The binder covered a patch of strands and adjoining loops on a fibronectin type-III domain-containing protein from Attheya septentrionalis. On this surface, hydrophobic side chains lay among charged ones and exposed backbone groups. Every structure and outcome here came from computational prediction, and none was measured in a laboratory.

Target sequence: MASLPAAPKLDFIGATETEITVDFMPTAAVHSYELEWKQYPQSWASDAQRCIFKTSDVGATKKIRANATELDPGMTYTIRVVCKDGSGNRGKPGPDLIIDTEAVSCTPKPSCIIL

Starting sequence of the 72-residue minibinder: QYYEEFYRENPEEAERYYNRYLSLSEEDRIRIYQMVKEYARRFGVPRFRSSEEFAYLLYRFLREYGLERLLQ

Predicted structure:
Amino acid sequence: MASLPAAPKLDFIGATETEITVDFMPTAAVHSYELEWKQYPQSWASDAQRCIFKTSDVGATKKIRANATELDPGMTYTIRVVCKDGSGNRGKPGPDLIIDTEAVSCTPKPSCIIL
Amino acid sequence: QYYEEFYRENPEEAERYYNRYLSLSEEDRIRIYQMVKEYARRFGVPRFRSSEEFAYLLYRFLREYGLERLLQ
């Protein structure tokens, strides 16, 4: 009865070597969201990292932008969001995005020497 | 930009394919993701700019190569 709404679908915004940015439209009556991420083929149960943010930090009609941080370069990540209520209950996770971080751009100096 | 316009012309089919892709196992999604990445490079798309762009390129890839069965 008091089940949380379905987690929103994430949209990919951008990636760097160490961060991936996504956004989503918040769902009414959700206390907080939890962004979860892991590398493939790691386990959601034991290896996922998390970041929690409260709905009160954004407007109800405005997309929420969230970052997965401290990522490894050149890796394939899976990212999902989960709704949470005020009691700490977690809803069903939304569909994961699969996104690569950028590779380290330490390919030797194609343009640095010229300057 | 061209892909965004094309997606708008076929949004229901592309969305249907993308939703099927999202329902697959992690292993199958990773495999398909890598195929679509390689396909996208042919059109000067070194990285996906949005989920909508990926969905369109997935749709186009599967239709062009007749690989819709990968979504099953």
């Amino acid at each position: 009865m008091a089940s949380l709404p379905a987690a929103p679908k994430l949209d990919f915004i951008g990636a760097t070597e160490t961060e991936i940015t996504v956004d989503f439209m918040p769902t009414a009556a959700v206390h907080s969201y939890e962004l979860e991420w892991k590398q493939y083929p790691q386990s959601w149960a034991s290896d996922a990292q998390r970041c929690i943010f409260k709905t009160s930090d954004v407007g109800a009609t405005k997309k929420i932008r969230a970052n997965a941080t401290e990522l490894d370069p050149g890796m394939t990540y899976t990212i999902r969001v989960v709704c949470k209520d005020g009691s700490g209950n977690r809803g069903k996770p939304g569909p994961d995005l699969i996104i690569d971080t950028e590779a380290v751009s330490c390919t030797p100096k194609p343009s640095c020497i010229i300057l | 930009q061209y892909y965004e316009e094309f997606y708008r012309e076929n949004p229901e089919e592309a969305e249907r394919y993308y939703n099927r892709y999202l329902s697959l196992s992690e292993e199958d999604r990773i495999r398909i993701y890598q195929m679509v990445k390689e396909y996208a490079r042919r059109f000067g798309v070194p990285r996906f700019r949005s989920s909508e762009e990926f969905a369109y390129l997935l749709y186009r890839f599967l239709r062009e190569y007749g690989l819709e069965r990968l979504l099953q």

Each candidate was made from, and compared with, the best design so far, called the template. All replacements were in the binder.

## Candidate 1

Tyr33→Lys was predicted to be damaging. In helix 3, the tyrosine had rested against target Ile98 and Asp100 and hydrogen-bonded to the Asp100 backbone. With lysine, no reliable binding arrangement emerged, suggesting that a charge complementary to Asp100 could not substitute for the ring.

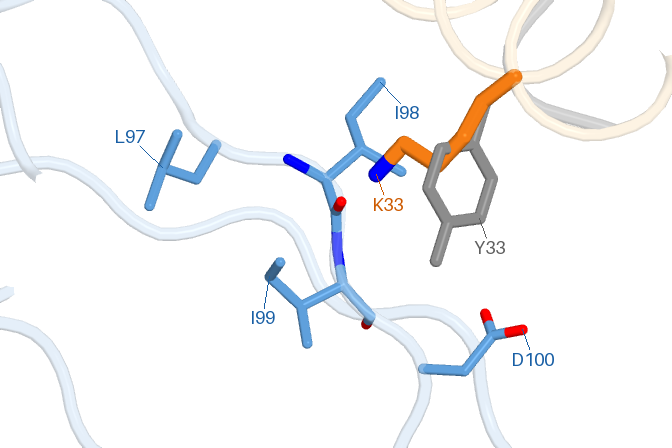
Tyr33→Lys overlaid on the template's pose near target Ile98 and Asp100, with the old side chain gray, the new one orange and target residues blue. Only one of the repeated predictions is pictured each time, with dashes for its possible hydrogen bonds; a bond that most other predictions lack is treated as absent in the text.

## Candidate 2

Leu22→Val + Tyr33→Met + Lys37→Arg was predicted to be severely damaging. Leu22, in helix 2, had leaned on target Lys9, while Tyr33 and Lys37 had engaged target Asp100, the lysine through a salt bridge. The complex became uncertain, and no single replacement could be blamed.

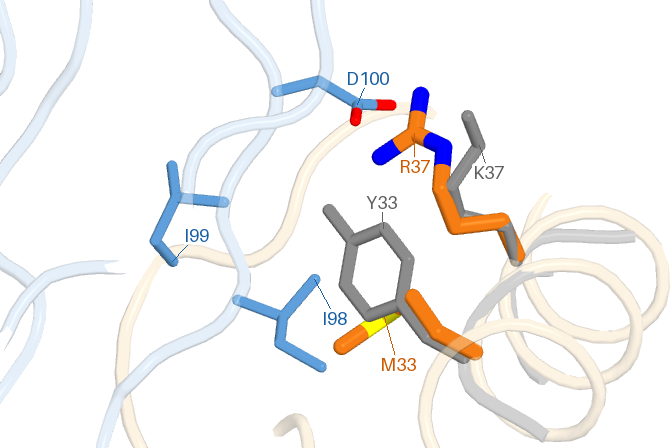
Tyr33→Met and Lys37→Arg overlaid on the template's pose beside target Ile98, Ile99 and Asp100.

## Candidate 3

For Glu26→Pro + Ile30→Tyr + Tyr33→Phe, the predicted effect was damaging. Glu26 had formed a salt bridge with target Lys38, and Ile30 had sat against target Tyr40 and Ile98. No dependable placement was found. Proline can disrupt a helix and phenylalanine lacks tyrosine's hydroxyl, but these effects were not separated.

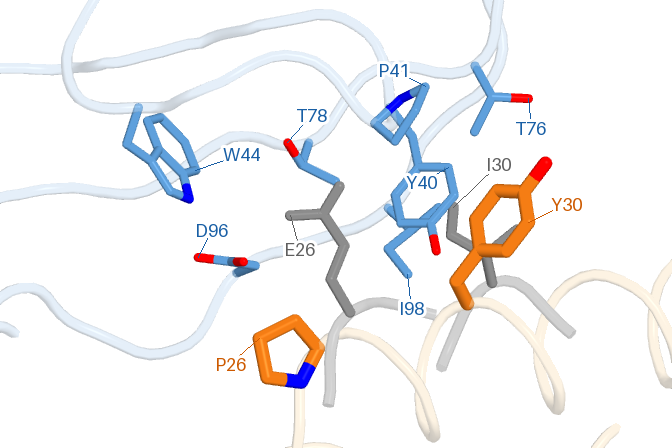
Glu26→Pro and Ile30→Tyr near target Tyr40, Thr78 and Ile98.

## Candidate 4

Tyr21→Val + Glu26→Asp + Ser51→Leu was predicted to be highly damaging. Tyr21 had only grazed target Ile98, but Ser51, in helix 4, had hydrogen-bonded to the backbone of target Phe12. Losing that hydroxyl, or shortening the acid that reached target Lys38, may have left the binder's position unresolved.

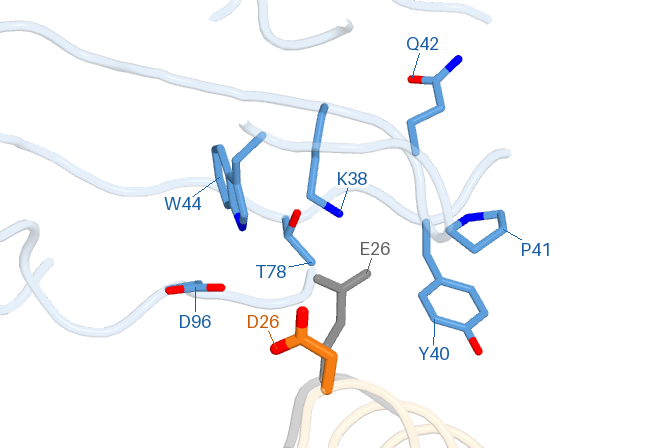
Glu26→Asp overlaid on the template's pose near target Lys38, Tyr40 and Asp96.

## Candidate 5

Glu15→Asn was predicted to be tolerated, with essentially no change. The helix 2 glutamate had just brushed target Lys9, and asparagine made no consistent contact, so this position seemed to contribute little. The starting design remained the template.

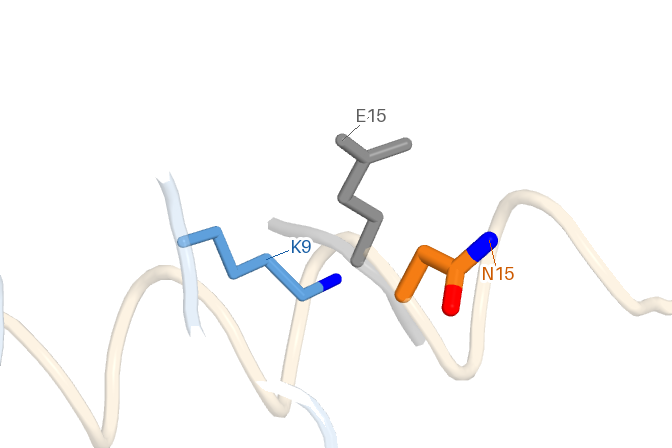
Glu15→Asn beside target Lys9.

## Candidate 6

The prediction for Tyr18→Phe + Leu22→Phe + Tyr33→Ser was strongly damaging. Tyr18 had lightly touched target Lys9 and Leu97, with Leu22 also against Lys9. The binder could not be placed reliably. Removing the Tyr33 ring was a plausible cause, though the helix 2 replacements may have contributed.

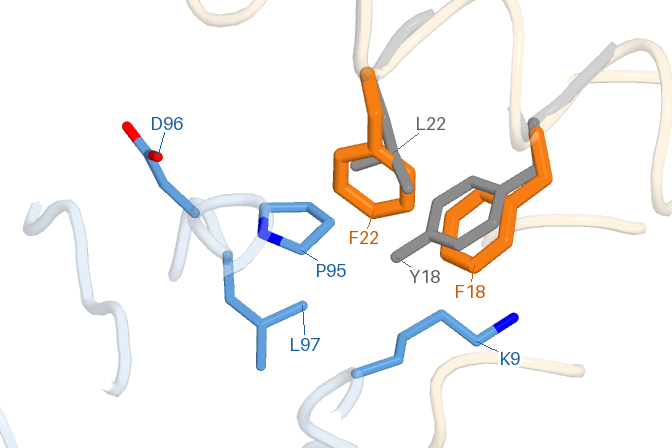
Leu22→Phe and Tyr18→Phe overlaid on the template's pose near target Lys9, Pro95 and Leu97.

## Candidate 7

Ser51→Thr was predicted to be highly advantageous. Threonine kept serine's hydrogen bond to the target Phe12 backbone, though packing against target Asp11 dropped out in this model. Elsewhere, binder Tyr33 gained a further hydrogen bond to target Asp100. The added methyl may have steadied the hydroxyl, but the contacts did not fully explain so large a gain. This candidate became the template.

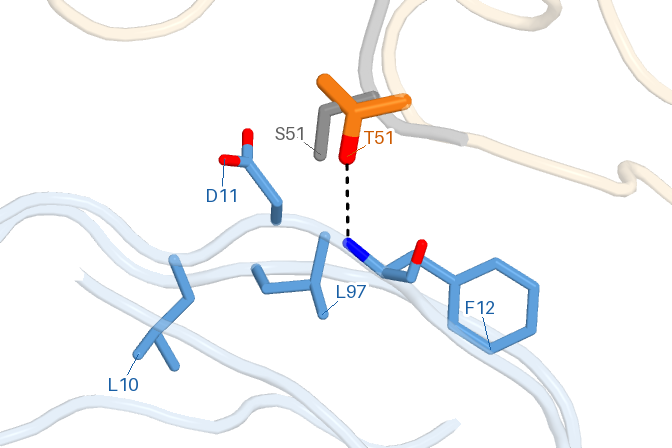
Ser51→Thr beside target Leu10, Asp11 and Phe12.

## Candidate 8

Arg49→Met was predicted to be very damaging. This loop arginine had only skimmed target Phe12 and Ile13, and methionine still skimmed Phe12. However, binder Thr51 lost its hydrogen bond to the Phe12 backbone, and Tyr33 lost its newly gained one, hinting that Arg49 supported the interface indirectly.

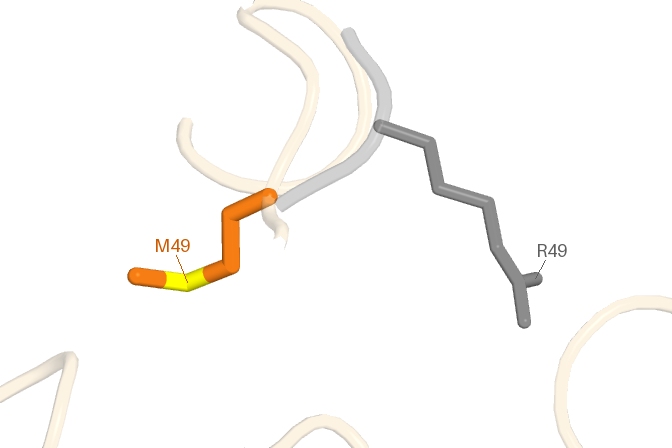
Arg49→Met with the template laid onto the new pose and no target residue close enough to draw.

## Candidate 9

A severely damaging effect was predicted for Arg29→Ile. The helix 3 arginine had paired with target Asp96 and lain against Ile98. Isoleucine gave no trustworthy complex, perhaps because a branched, nonpolar side chain suited this partly polar spot poorly.

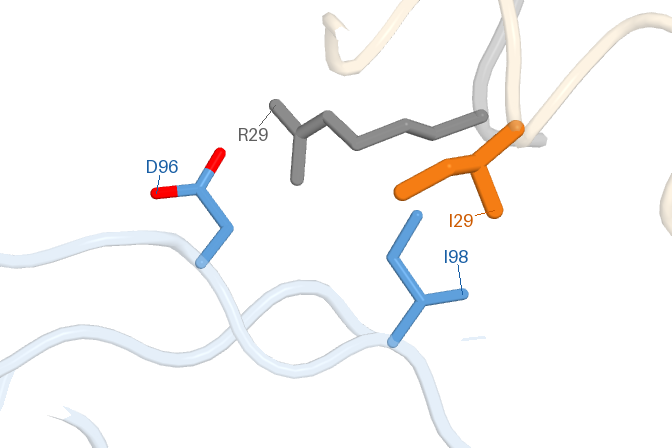
Arg29→Ile overlaid on the template's pose near target Asp96 and Ile98.

## Candidate 10

Glu26→Thr was predicted to be damaging. Threonine hydrogen-bonded to target Asp96, whose like charge had been close to the glutamate, and binder Glu27 gained a hydrogen bond to target Tyr40. But position 26 no longer reached target Lys38 or Tyr40, Arg29 lost its salt bridge, and Leu22 left target Pro95. These losses apparently outweighed the relief from repulsion.

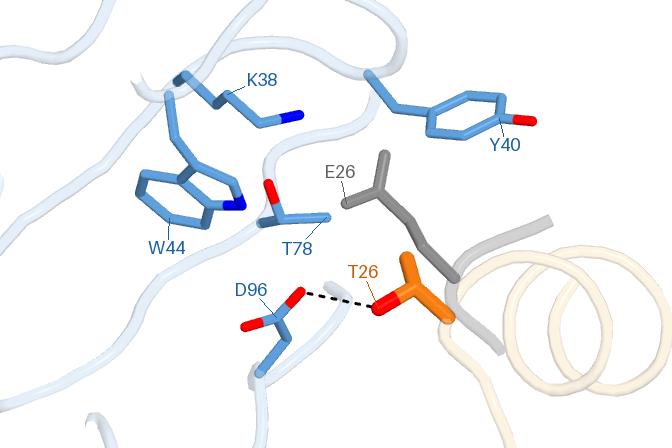
Glu26→Thr among target Lys38, Tyr40 and Asp96.

## Candidate 11

Asn19→Arg + Ile30→Tyr + Tyr33→Arg was predicted to be greatly damaging. Asn19 had hydrogen-bonded to target Lys9, while Tyr33 had spread across target Thr76, Ile98, Ile99 and Asp100. No credible arrangement remained. Placing a positive charge near Lys9 or losing the ring could each have mattered, and the effect at position 30 stayed unknown.

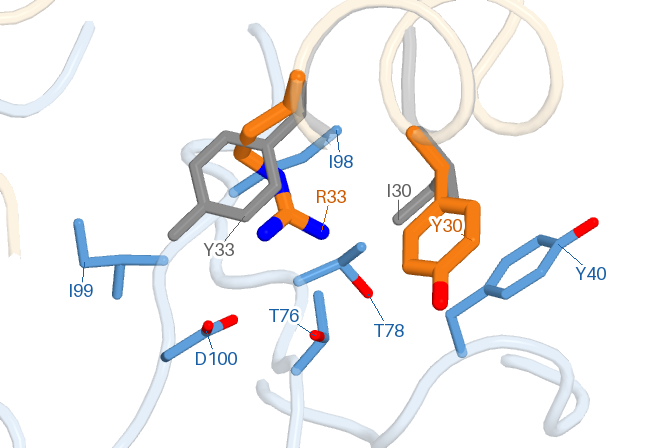
Tyr33→Arg and Ile30→Tyr overlaid on the template's pose near target Tyr40, Ile98 and Asp100.

## Candidate 12

With Glu26→Val + Glu27→Asn + Arg29→Phe, the prediction was heavily damaging. Glu27 had been marginal at target Tyr40, but Glu26 and Arg29 had formed salt bridges to target Lys38 and Asp96. Making both nonpolar may explain why the model settled on no clear complex.

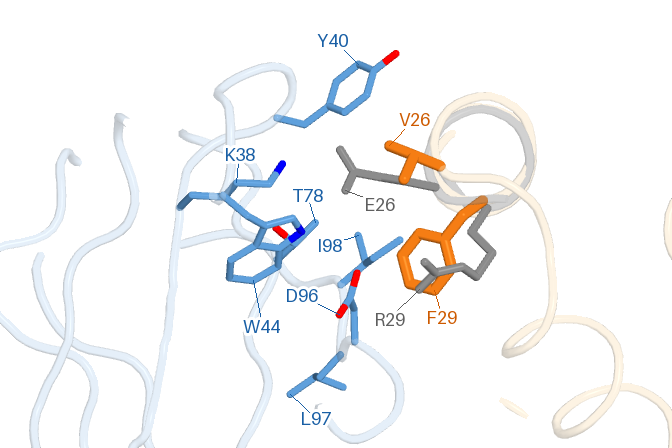
Glu26→Val and Arg29→Phe overlaid on the template's pose near target Lys38, Asp96 and Ile98.

## Candidate 13

Arg49→Tyr was predicted to be strongly damaging. Tyrosine made only glancing contact with target Phe12, and although binder Glu27 now packed against target Tyr40, Thr51 again lost its hydrogen bond to the Phe12 backbone. As with methionine, the loop change seemed to unsettle nearby helix 4.

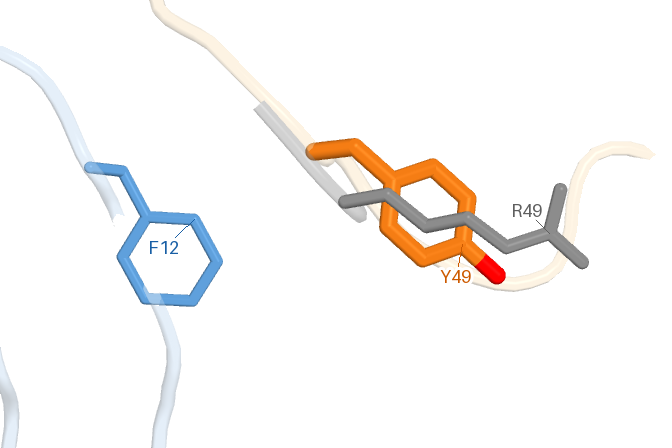
Arg49→Tyr beside target Phe12.

## Candidate 14

Arg29→Gln was predicted to be advantageous. Glutamine gave up the salt bridge to target Asp96 but stayed against Ile98. Meanwhile, binder Leu22 packed against target Lys9 and Glu26 gained a hydrogen bond to target Thr78. Taken with the isoleucine result, this suggested that position 29 needed a flexible, polar side chain more than a charge. This candidate, carrying Thr51 and Gln29, became the template.

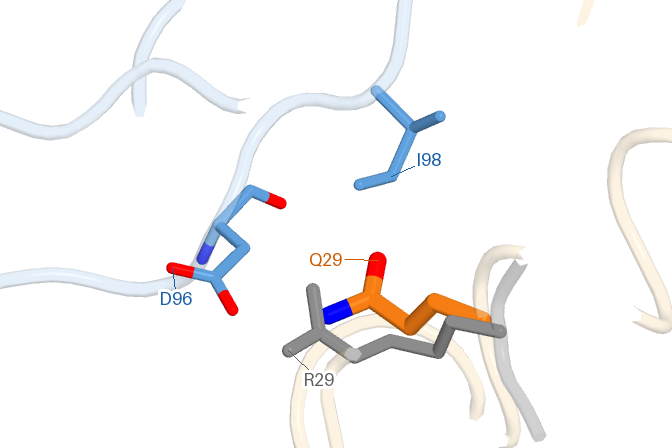
Arg29→Gln beside target Asp96 and Ile98.

## Candidate 15

Tyr33→Leu was predicted to be severely damaging. The tyrosine had covered target Thr76 and Ile98 through Asp100, whereas leucine yielded no well-defined complex. Hydrophobicity alone appeared insufficient without the flat ring and its hydrogen bond to the target backbone.

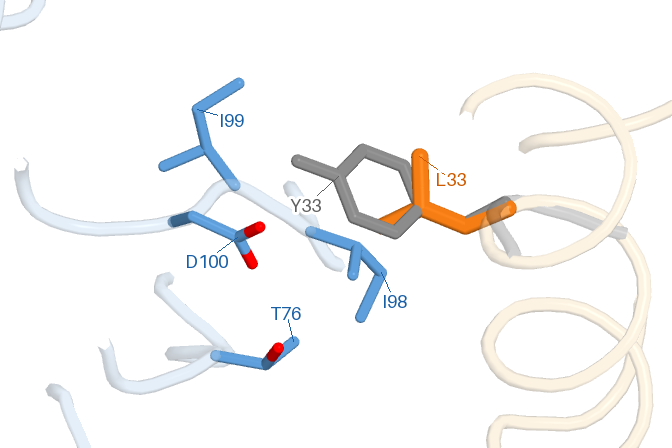
Tyr33→Leu overlaid on the template's pose near target Thr76, Ile98 and Asp100.

## Candidate 16

For Tyr33→His, the predicted outcome was damaging. Histidine still met target Ile98 and hydrogen-bonded to Asp100, but it lost the backbone hydrogen bond and the packing against Thr76, Ile99 and Asp100. Binder Phe48 also left target Ile99. A smaller polar ring seemed to do only part of tyrosine's job.

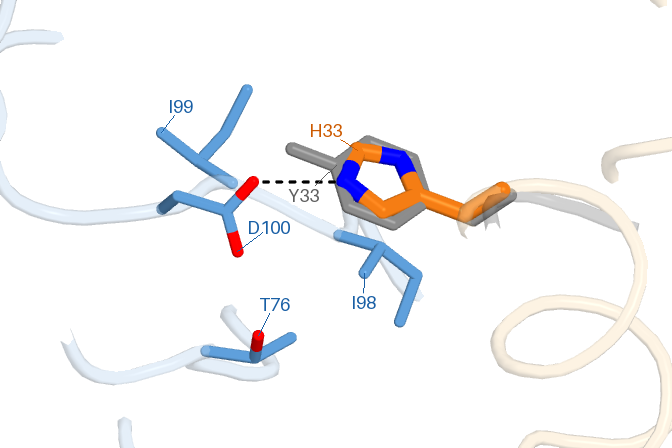
Tyr33→His beside target Thr76, Ile98, Ile99 and Asp100.

## Candidate 17

Glu15→Pro + Leu22→Arg + Ile30→Tyr was predicted to be advantageous. Pro15 made no lasting contact. Where leucine had packed against target Lys9 and Pro95, Arg22 lay along Lys9 and Leu97 and hydrogen-bonded to the backbones of Leu10, Pro95 and Asp96, a role suited to its long reach and donor-rich tip. Tyr30 kept target Tyr40 and exchanged Ile98 for Thr76.

Binder Gln29 gained packing and a backbone hydrogen bond at target Asp96, and Lys37 packed against Asp100, although Phe48 left Ile99. No replacement could be credited alone, and all were carried forward.

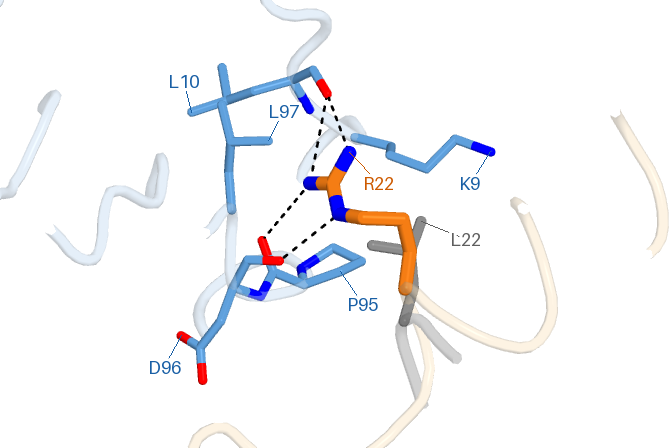
Leu22→Arg among target Lys9, Leu10, Pro95, Asp96 and Leu97.

## What the predictions favored

Candidate 17 was the best design overall, with a confidently modelled interface and a large predicted improvement over the start. It carried Glu15→Pro + Leu22→Arg + Arg29→Gln + Ile30→Tyr + Ser51→Thr.

Final sequence: QYYEEFYRENPEEAPRYYNRYRSLSEEDQYRIYQMVKEYARRFGVPRFRSTEEFAYLLYRFLREYGLERLLQ

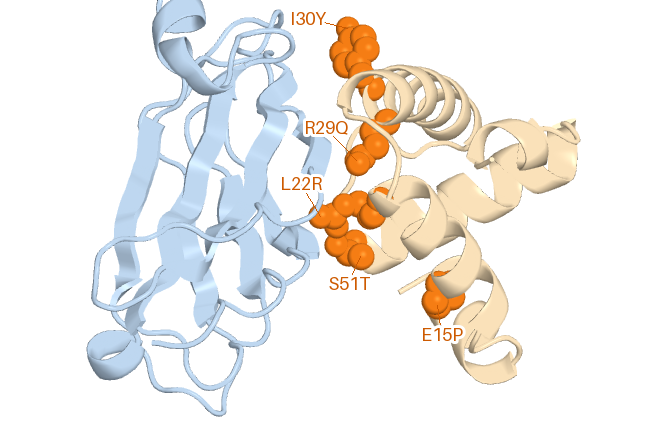
The whole final complex, with the target pale blue, the binder pale orange and side chains differing from the start as orange spheres.

The predictions favored polar side chains that could both pack and hydrogen-bond to the target's exposed backbone: tyrosine at binder position 33 for the Ile98–Asp100 stretch, threonine at 51 for Phe12, and glutamine at 29 for Asp96 and Ile98. Arg22 and Tyr30 also fitted, though they were supported only as part of a group.

Around these, the best model kept binder Glu26 paired with target Lys38, Lys37 with Asp100 and Arg47 with Glu102, plus Asn19 hydrogen-bonded to Lys9. Of those binder positions, only 26 was tested alone. The predictions argued against replacing Tyr33, shortening Glu26, putting a nonpolar residue at 29, or exchanging Arg49 for methionine or tyrosine, however little that arginine touched the target.